Client: Which surface of the target does the binder cover?

Consultant: The target is a transport-associated protein from Acidobacteriota. The starting binder covers an exposed strand and the neighbouring helix, with the largely hydrophobic surface between them, and reaches toward the C-terminal tail. Every effect described here comes from scoring the interface of a predicted structure, so structures and outcomes alike are computed, not measured.

Client: The target sequence is MLPYYGVFDNLAFSINGSSVTLYGQVVRPTTRSDAEHAVKRIPGITRVVNNIRVLPLSRIDDSIRNQTYRSIARTGGLYRYLQGTNPSIHIVVDRGHVTLEGIVSGRGDRTLAYVAANQVPGVFSVTNNLRVNGESELR

The starting binder is DPDDPGYAYFANPNGRIVRIALDPPRGPIDLEALLAAMHRLGFGVPNPDLPPPPDSPFAAAYRRARRSPRFRRLRRFLRRVWRRLFR

Predicted structure:
Amino acid sequence: MLPYYGVFDNLAFSINGSSVTLYGQVVRPTTRSDAEHAVKRIPGITRVVNNIRVLPLSRIDDSIRNQTYRSIARTGGLYRYLQGTNPSIHIVVDRGHVTLEGIVSGRGDRTLAYVAANQVPGVFSVTNNLRVNGESELR
Amino acid sequence: DPDDPGYAYFANPNGRIVRIALDPPRGPIDLEALLAAMHRLGFGVPNPDLPPPPDSPFAAAYRRARRSPRFRRLRRFLRRVWRRLFR
């Protein structure tokens, strides 16, 4: 239903009563508007607050997106997290700052993705927000 | 605000935080139907067994909330929804 939602986008939501608030960062403005329209059609929703940000149009950021994708994809089996219509890793790039969002199956994969992203020339920083599946509670 | 005591914070399969009221609304909305619709849109349904990252400001909120009967009730509900959507 969101045809442009992909590896370079990051979507989240919260629910309060019959109101839904949308959050995240998307590359295309149409992804932001499509998400709002689709949620508005859900029966019983009375309000949608759209706090999704559209990332700046930037050839430099586009280059970083592509290079980060390729760097992670060629690293130790990580390509599986980037495949499909709903990839498990999302790569958010904003003015040279890379944030990795999503879930991986092991601490090693989390570290390898971070290392791979840091190898990309021109990246100002990498924030590793990847979660490891199976670490369900703090003990 | 991660400190709001009326909410629980869960990660969905995309690693994003989802905020859900601990006492689900009694209005016209069917929360299970809403979560199913969000799942079909690609937002992901909260995984009731996937807490926020340990170094996130939401991790402390999760730890506080998980002690309450309201949280345990919501977690059981979310487990039921999760099983239906991923079976």

How do they meet?

Consultant: The binder's first helix and the loop after it lay Leu34, Met38, Leu41 and Phe43 against target residues including Phe13, Ile15, Ala35, Val39 and Ile42. Its second strand runs near the target's Ala12, and its Arg66 and Arg75 form salt bridges with the target's Glu137.

Client: Each step edits the best design so far and is compared with it. What does N14S+R16G+A37E do to the starting binder?

Consultant: It ranks about the same and is not kept. Binder loop residue 14 trades a backbone hydrogen bond with the target's Gly102 for a hydrogen bond to Asn10. Gly16 gives up arginine's contact with the target's Ala12, while Glu37 touches Ile42 as alanine did.

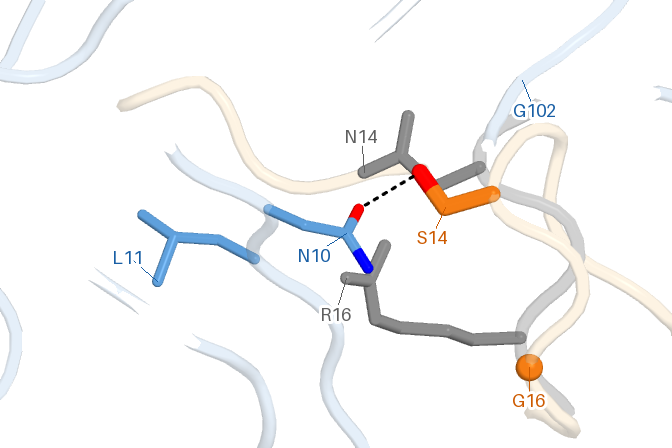
N14S and R16G near target Asn10, Leu11 and Gly102, with the old binder laid onto the new pose, old side chains gray, new ones orange and target residues blue. Dashes in these pictures mark polar contacts in a single prediction; the text counts only contacts that most of the models share.

Client: What about R16S+P54E?

Consultant: Predicted binding is essentially unchanged. The short Ser16 only grazes the target's Ala12, and binder loop position 54 has no steady partner either way. Both salt bridges to the target's Glu137 disappear, which suggests they contribute little.

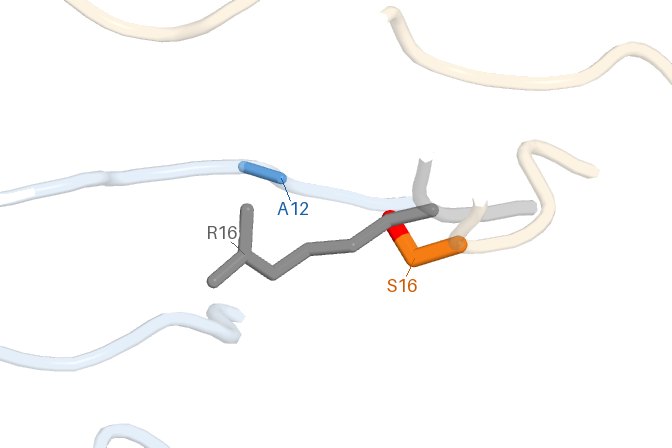
R16S beside target Ala12, with the old binder laid onto the new pose.

Client: And F43Y+R66Q?

Consultant: The pair performs on a par in silico. Tyr43 retains phenylalanine's packing on the target's Leu11, Ala12, Phe13 and Ala35, though not Leu22. Gln66, in the second helix, is uncharged and drops the salt bridge to the target's Glu137.

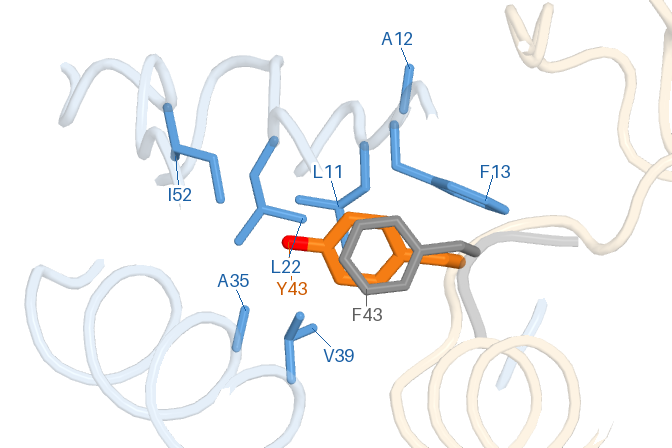
F43Y among target Leu11, Ala12, Phe13, Leu22 and Ala35.

Client: How does F43M+A59I fare?

Consultant: The ranking hardly moves. Of the ring's former target partners, the flexible Met43 keeps only Leu11, and binder position 59 stays off the interface. The contacts don't explain why so much lost packing is tolerated.

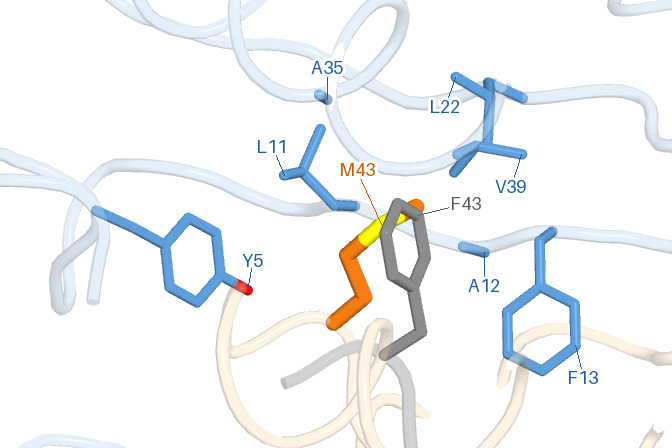
F43M with target Leu11, Ala12, Phe13 and Leu22.

Client: What happens with R63S+R75V?

Consultant: It is predicted to leave binding much as it was. The binder's Arg63 has no steady contact to lose. Val75, in the third helix, cannot pair with the target's Glu137, and the bridge from Arg66 goes too, so these charge pairs again look dispensable.

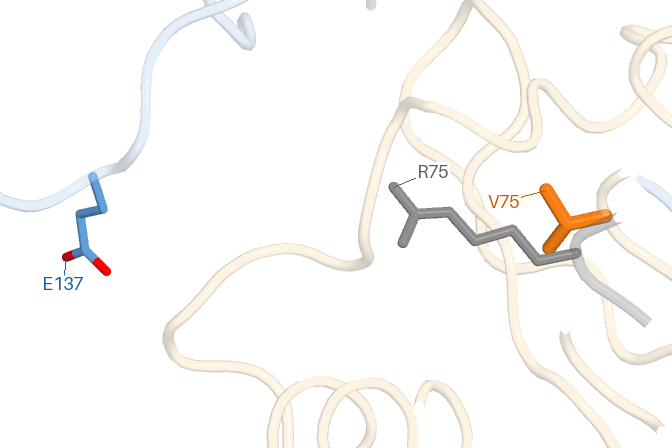
R75V and target Glu137.

Client: Where does N14D+L34Q land?

Consultant: Level with the starting design. Asp14 preserves the backbone bond to the target's Gly102 and adds a hydrogen bond to Tyr5. The polar Gln34 leaves the target's Val20 and Ile42 but stays on Ile15 and Ile45 and bonds to the backbone of Gly17, perhaps an even trade.

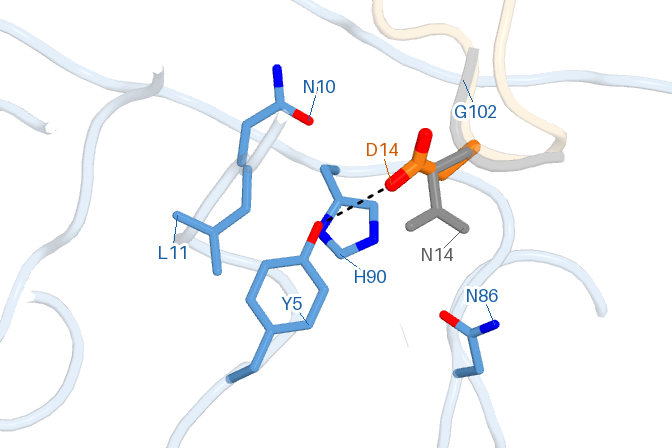
N14D near target Tyr5, Asn10 and Gly102.

Client: What comes of Y7E+R16E+L41M?

Consultant: No appreciable change in predicted binding. Glu7, in the first strand, loses tyrosine's hydrogen bond to the target's Asn16, and the binder's Glu16 scarcely reaches Ala12. Met41, still hydrophobic, leaves the target's Met1 but continues to cover Ala38 and Val39.

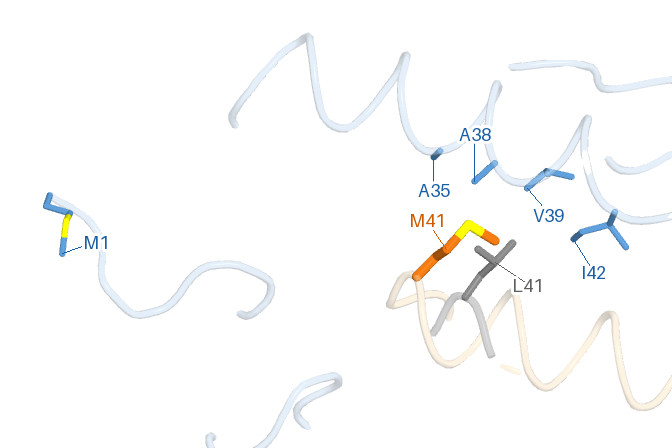
L41M with target Met1, Ala38 and Val39.

Client: And R19K+D49R?

Consultant: It ranks alongside the starting design, which remains the best design so far. Lys19 keeps arginine's charge and only brushes the target strand from Ser14 to Asn16. Binder loop position 49 just skims the target's tail, whichever charge it carries.

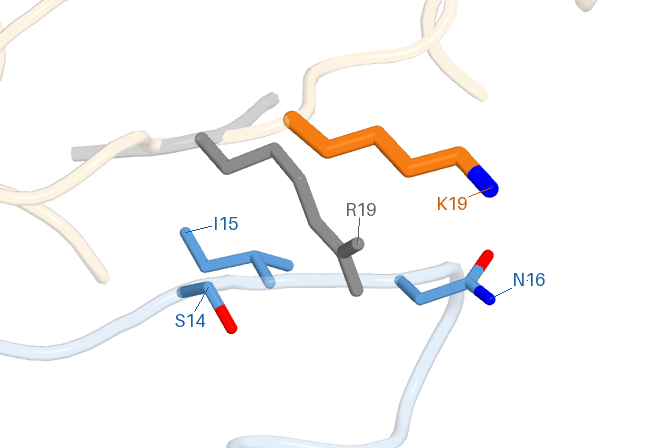
R19K beside target Ser14, Ile15 and Asn16.

Client: What does A21P+P28G do?

Consultant: It is predicted to improve binding, and both edits carry forward. Pro21, in the second strand, packs on the target's Ile15, where alanine had no steady contact. Gly28 makes only glancing contact, but the nearby binder Asp30 now packs on the target's Pro43 and forms a backbone hydrogen bond with it. That bond also appeared in steps with no gain, so the new hydrophobic contact or a more pliable loop may matter more. The two edits cannot be separated.

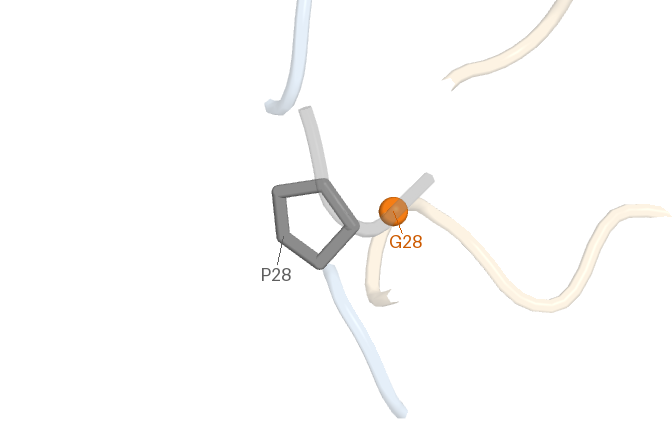
P28G, with no target residue close enough to be drawn.

Client: On that design, what about V18T+R19K+A37E?

Consultant: The trio outperforms it in silico and becomes the best design so far. Thr18 packs on the target's Phe13 as valine did, while offering a hydroxyl beside the strand. Position 19 already bonded to the backbone of the target's Ile15, and with lysine the bond runs backbone to backbone, as in paired strands. Glu37 lies across the target's Ala38 and Ile42, reaching further than alanine. R19K and A37E both appeared in neutral steps, but on another background, so Thr18 cannot take sole credit.

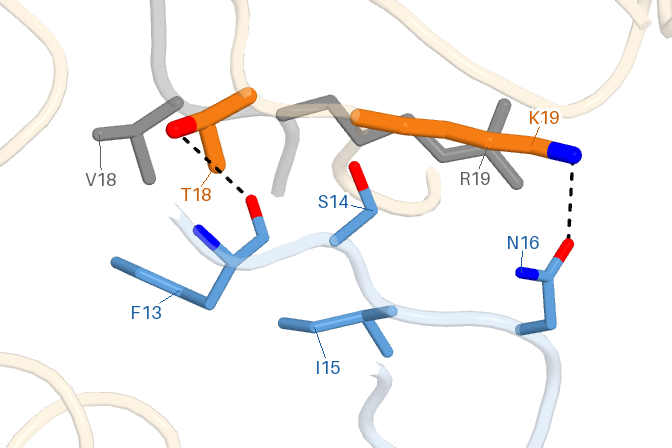
R19K and V18T along target Phe13, Ser14, Ile15 and Asn16.

Client: How about R16Y+A36E?

Consultant: This is predicted to boost binding, and both edits are kept. Arginine at binder position 16 touched the target's Ala12 and hydrogen-bonded to Gln25. Tyrosine does both and also packs on Asn10, Tyr23 and Gly24, while the binder's Asn14 gains a backbone bond to the target's Asn10. Position 36, in the first helix, has no steady contact before or after. A broad ring covering the target's sheet is the likelier cause, though it is not tested alone.

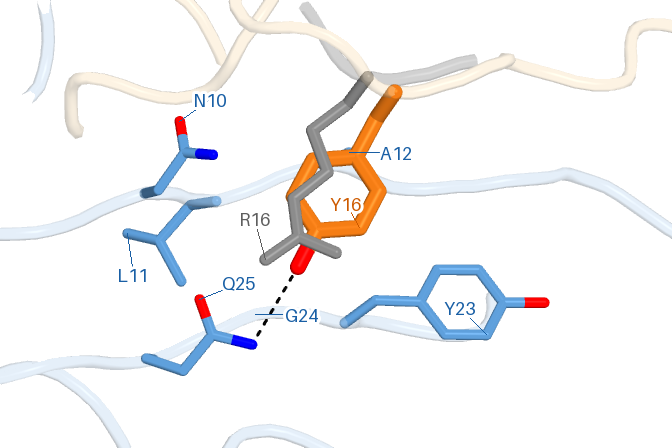
R16Y against target Asn10, Ala12, Tyr23, Gly24 and Gln25.

Client: What is the outcome of L35K+P54Q?

Consultant: It ranks far worse and is dropped. Lys35 loses leucine's faint touch on the target's Phe13, while Gln54 gains packing and a hydrogen bond at the target's Glu137. Those contacts hardly account for the fall. A charge replacing leucine might unsettle the binder's own core.

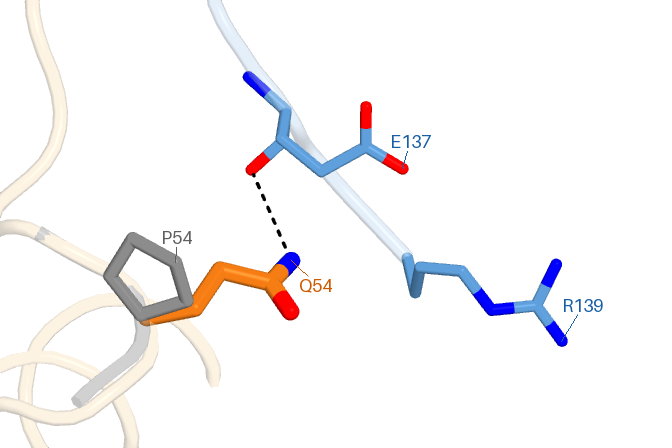
P54Q near target Glu137 and Arg139, with the old binder laid onto the new pose.

Client: And L34M+P46L+P53K?

Consultant: It is predicted to impair binding. Met34 keeps the target's Phe13 and Ile42, exchanging Ile15 for Val20 and Val39. Leu46 loses proline's contact with the target's Phe13, and Lys53 all but leaves Arg131. The binder's Gly44 also loses its backbone bond to the target's Leu11, so removing the rigid prolines may loosen this loop.

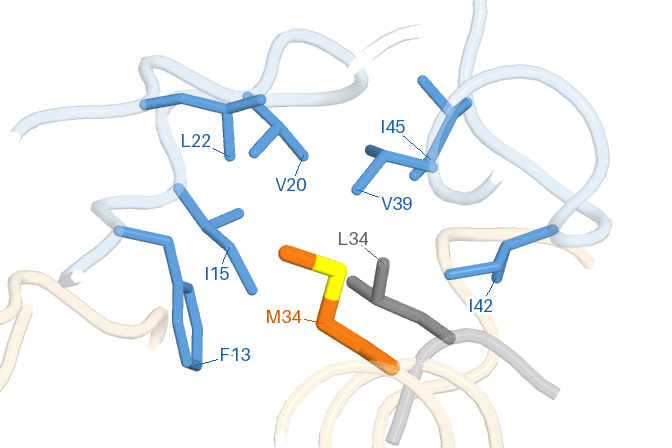
L34M among target Phe13, Ile15, Val20, Val39 and Ile42.

Client: What about G15E+F43Y+V45M?

Consultant: It underperforms by a wide margin in silico. Glu15 makes hydrogen bonds to the target's Glu101 and Asn129, but puts its negative charge close to that of Glu101. Tyr43 keeps the target's Leu11 and Asn86 and gains Thr31, yet loses Ala12, Leu22 and Ala35. Position 45 only grazes the target's Asn86 either way. Repulsion and lost packing are both plausible causes, although F43Y was tolerated on the starting design.

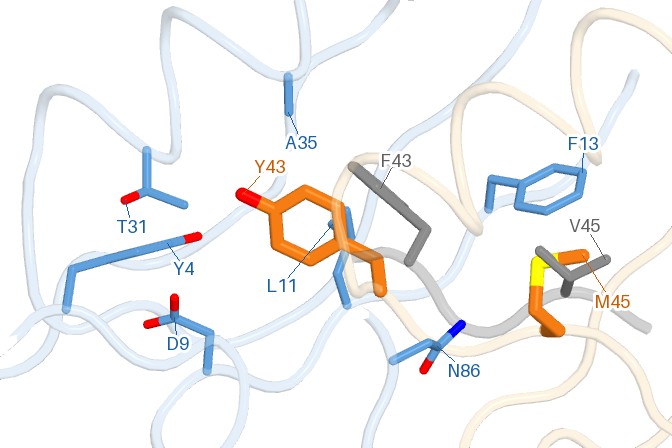
F43Y and V45M near target Leu11, Thr31, Ala35 and Asn86.

Client: How does K19W+P51K compare?

Consultant: It ranks worse. Trp19 retains lysine's backbone bonds with the target's Ser14 and Ile15 and adds packing on Ser14 and Tyr23. Lys51 loses proline's backbone bond to the target's Arg131, and the binder's Tyr7 loses its bond to Gly17. The Arg131 bond also vanished in a neutral step, so the cause is uncertain.

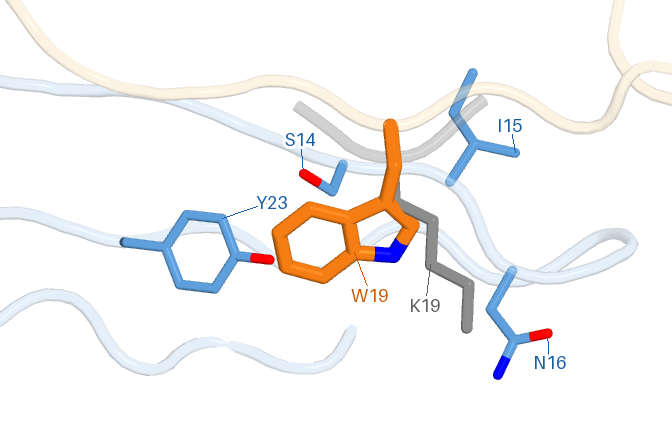
K19W beside target Ser14, Ile15, Asn16 and Tyr23.

Client: What does Y16I+I17L+L41F give?

Consultant: The set is predicted to diminish binding. Of tyrosine's target partners, Ile16 keeps only Ala12, and it has no hydroxyl for Gln25. The binder's Asn14 also loses some of its hold on Asn10. Leu17 gains a backbone bond to the target's Tyr23, and Phe41 adds Asp34 to leucine's Ala35 and Ala38, but these apparently fail to make up for the missing tyrosine.

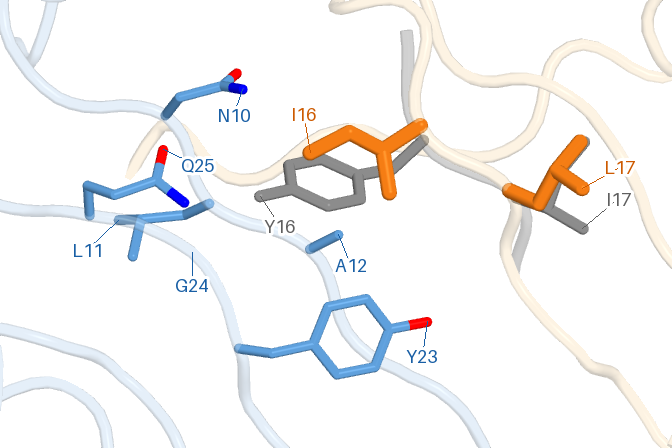
Y16I and I17L near target Asn10, Ala12, Tyr23 and Gln25.

Client: And D4G+N14D+A33R?

Consultant: Binding is predicted to be greatly impaired. In the best design so far, the binder's Asn14 hydrogen-bonds to the target's Asn10 and the backbone of Leu11, whereas Asp14 only brushes them. Binder position 4 stays off the interface, and Arg33 reaches beyond alanine to pack on the target's Ile42 and Pro43.

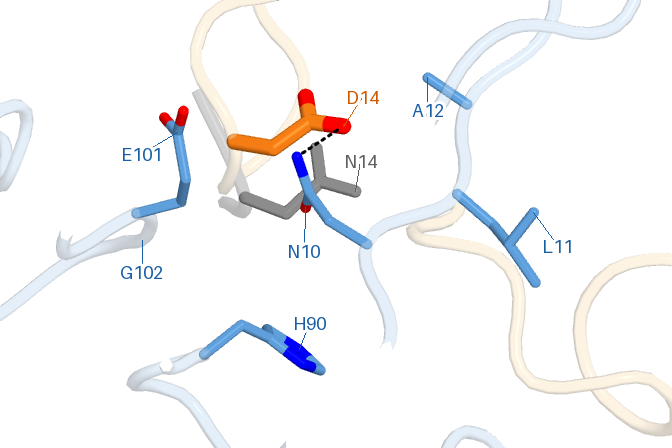
N14D near target Asn10, Leu11, Glu101 and Gly102.

Client: What about N14D+K19A?

Consultant: It ranks far worse. Asp14 loses the same bonds, and Ala19 keeps the backbone pairing with the target's Ile15 but not the bond to Ser14. Both steps also cost the binder's Tyr16 its contact with the target's Asn10. Their shared edit points to N14D, though it never appears alone. Aspartate lacks asparagine's side-chain hydrogen-bond donor and brings a negative charge near the target's Glu101. It may have been tolerated earlier because the starting design lacked this network.

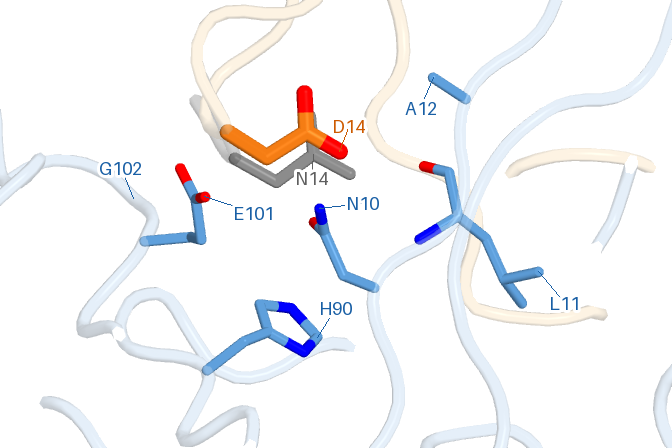
N14D with target Asn10, Leu11, Ala12 and Glu101.

Client: Which design comes out best overall?

Consultant: The one carrying R16Y+V18T+R19K+A21P+P28G+A36E+A37E. It ranks far better than the start, and its predicted interface is confident.

Its sequence is DPDDPGYAYFANPNGYITKIPLDPPRGGIDLEALLEEMHRLGFGVPNPDLPPPPDSPFAAAYRRARRSPRFRRLRRFLRRVWRRLFR

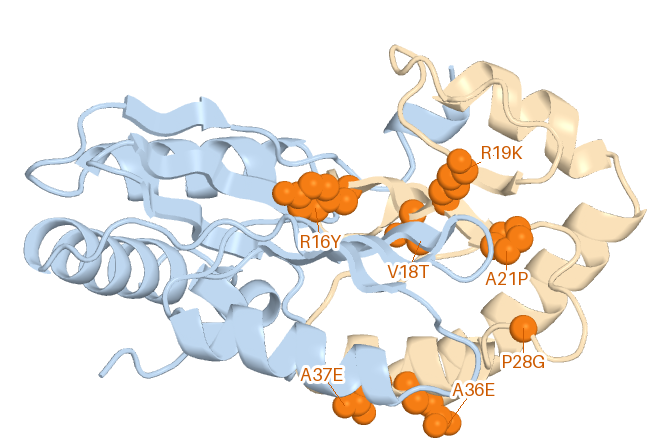
The whole final complex, with the target pale blue, the binder pale orange and side chains that differ from the start as orange spheres.

Client: So what does this target want from a binder?

Consultant: The predictions favor a binder that follows the target's exposed strand from Asn10 to Ile15. On the binder, that means an amide at 14 to bond with Asn10 and Leu11, and tyrosine at 16 to cover the sheet and reach Gln25. Thr18 meets the target's Phe13, Lys19 pairs through its backbone with Ile15, and Pro21 packs on that same residue.

Beside the strand, the favored design keeps hydrophobic side chains at binder positions 34, 38, 41 and 43 over the target's Leu11, Phe13, Ala35, Val39 and Ile42, although the starting design tolerated some substitution there. Salt bridges to the target's Glu137 appear unnecessary.

With the strand contacts in place, the predictions argue against acids at binder positions 14 and 15, near the target's Glu101. They also caution against losing the ring at 16, putting a charge at 35 or replacing the loop prolines at 46, 51 and 53. Each of these warnings rests on combined edits, so none is tied to one residue with certainty.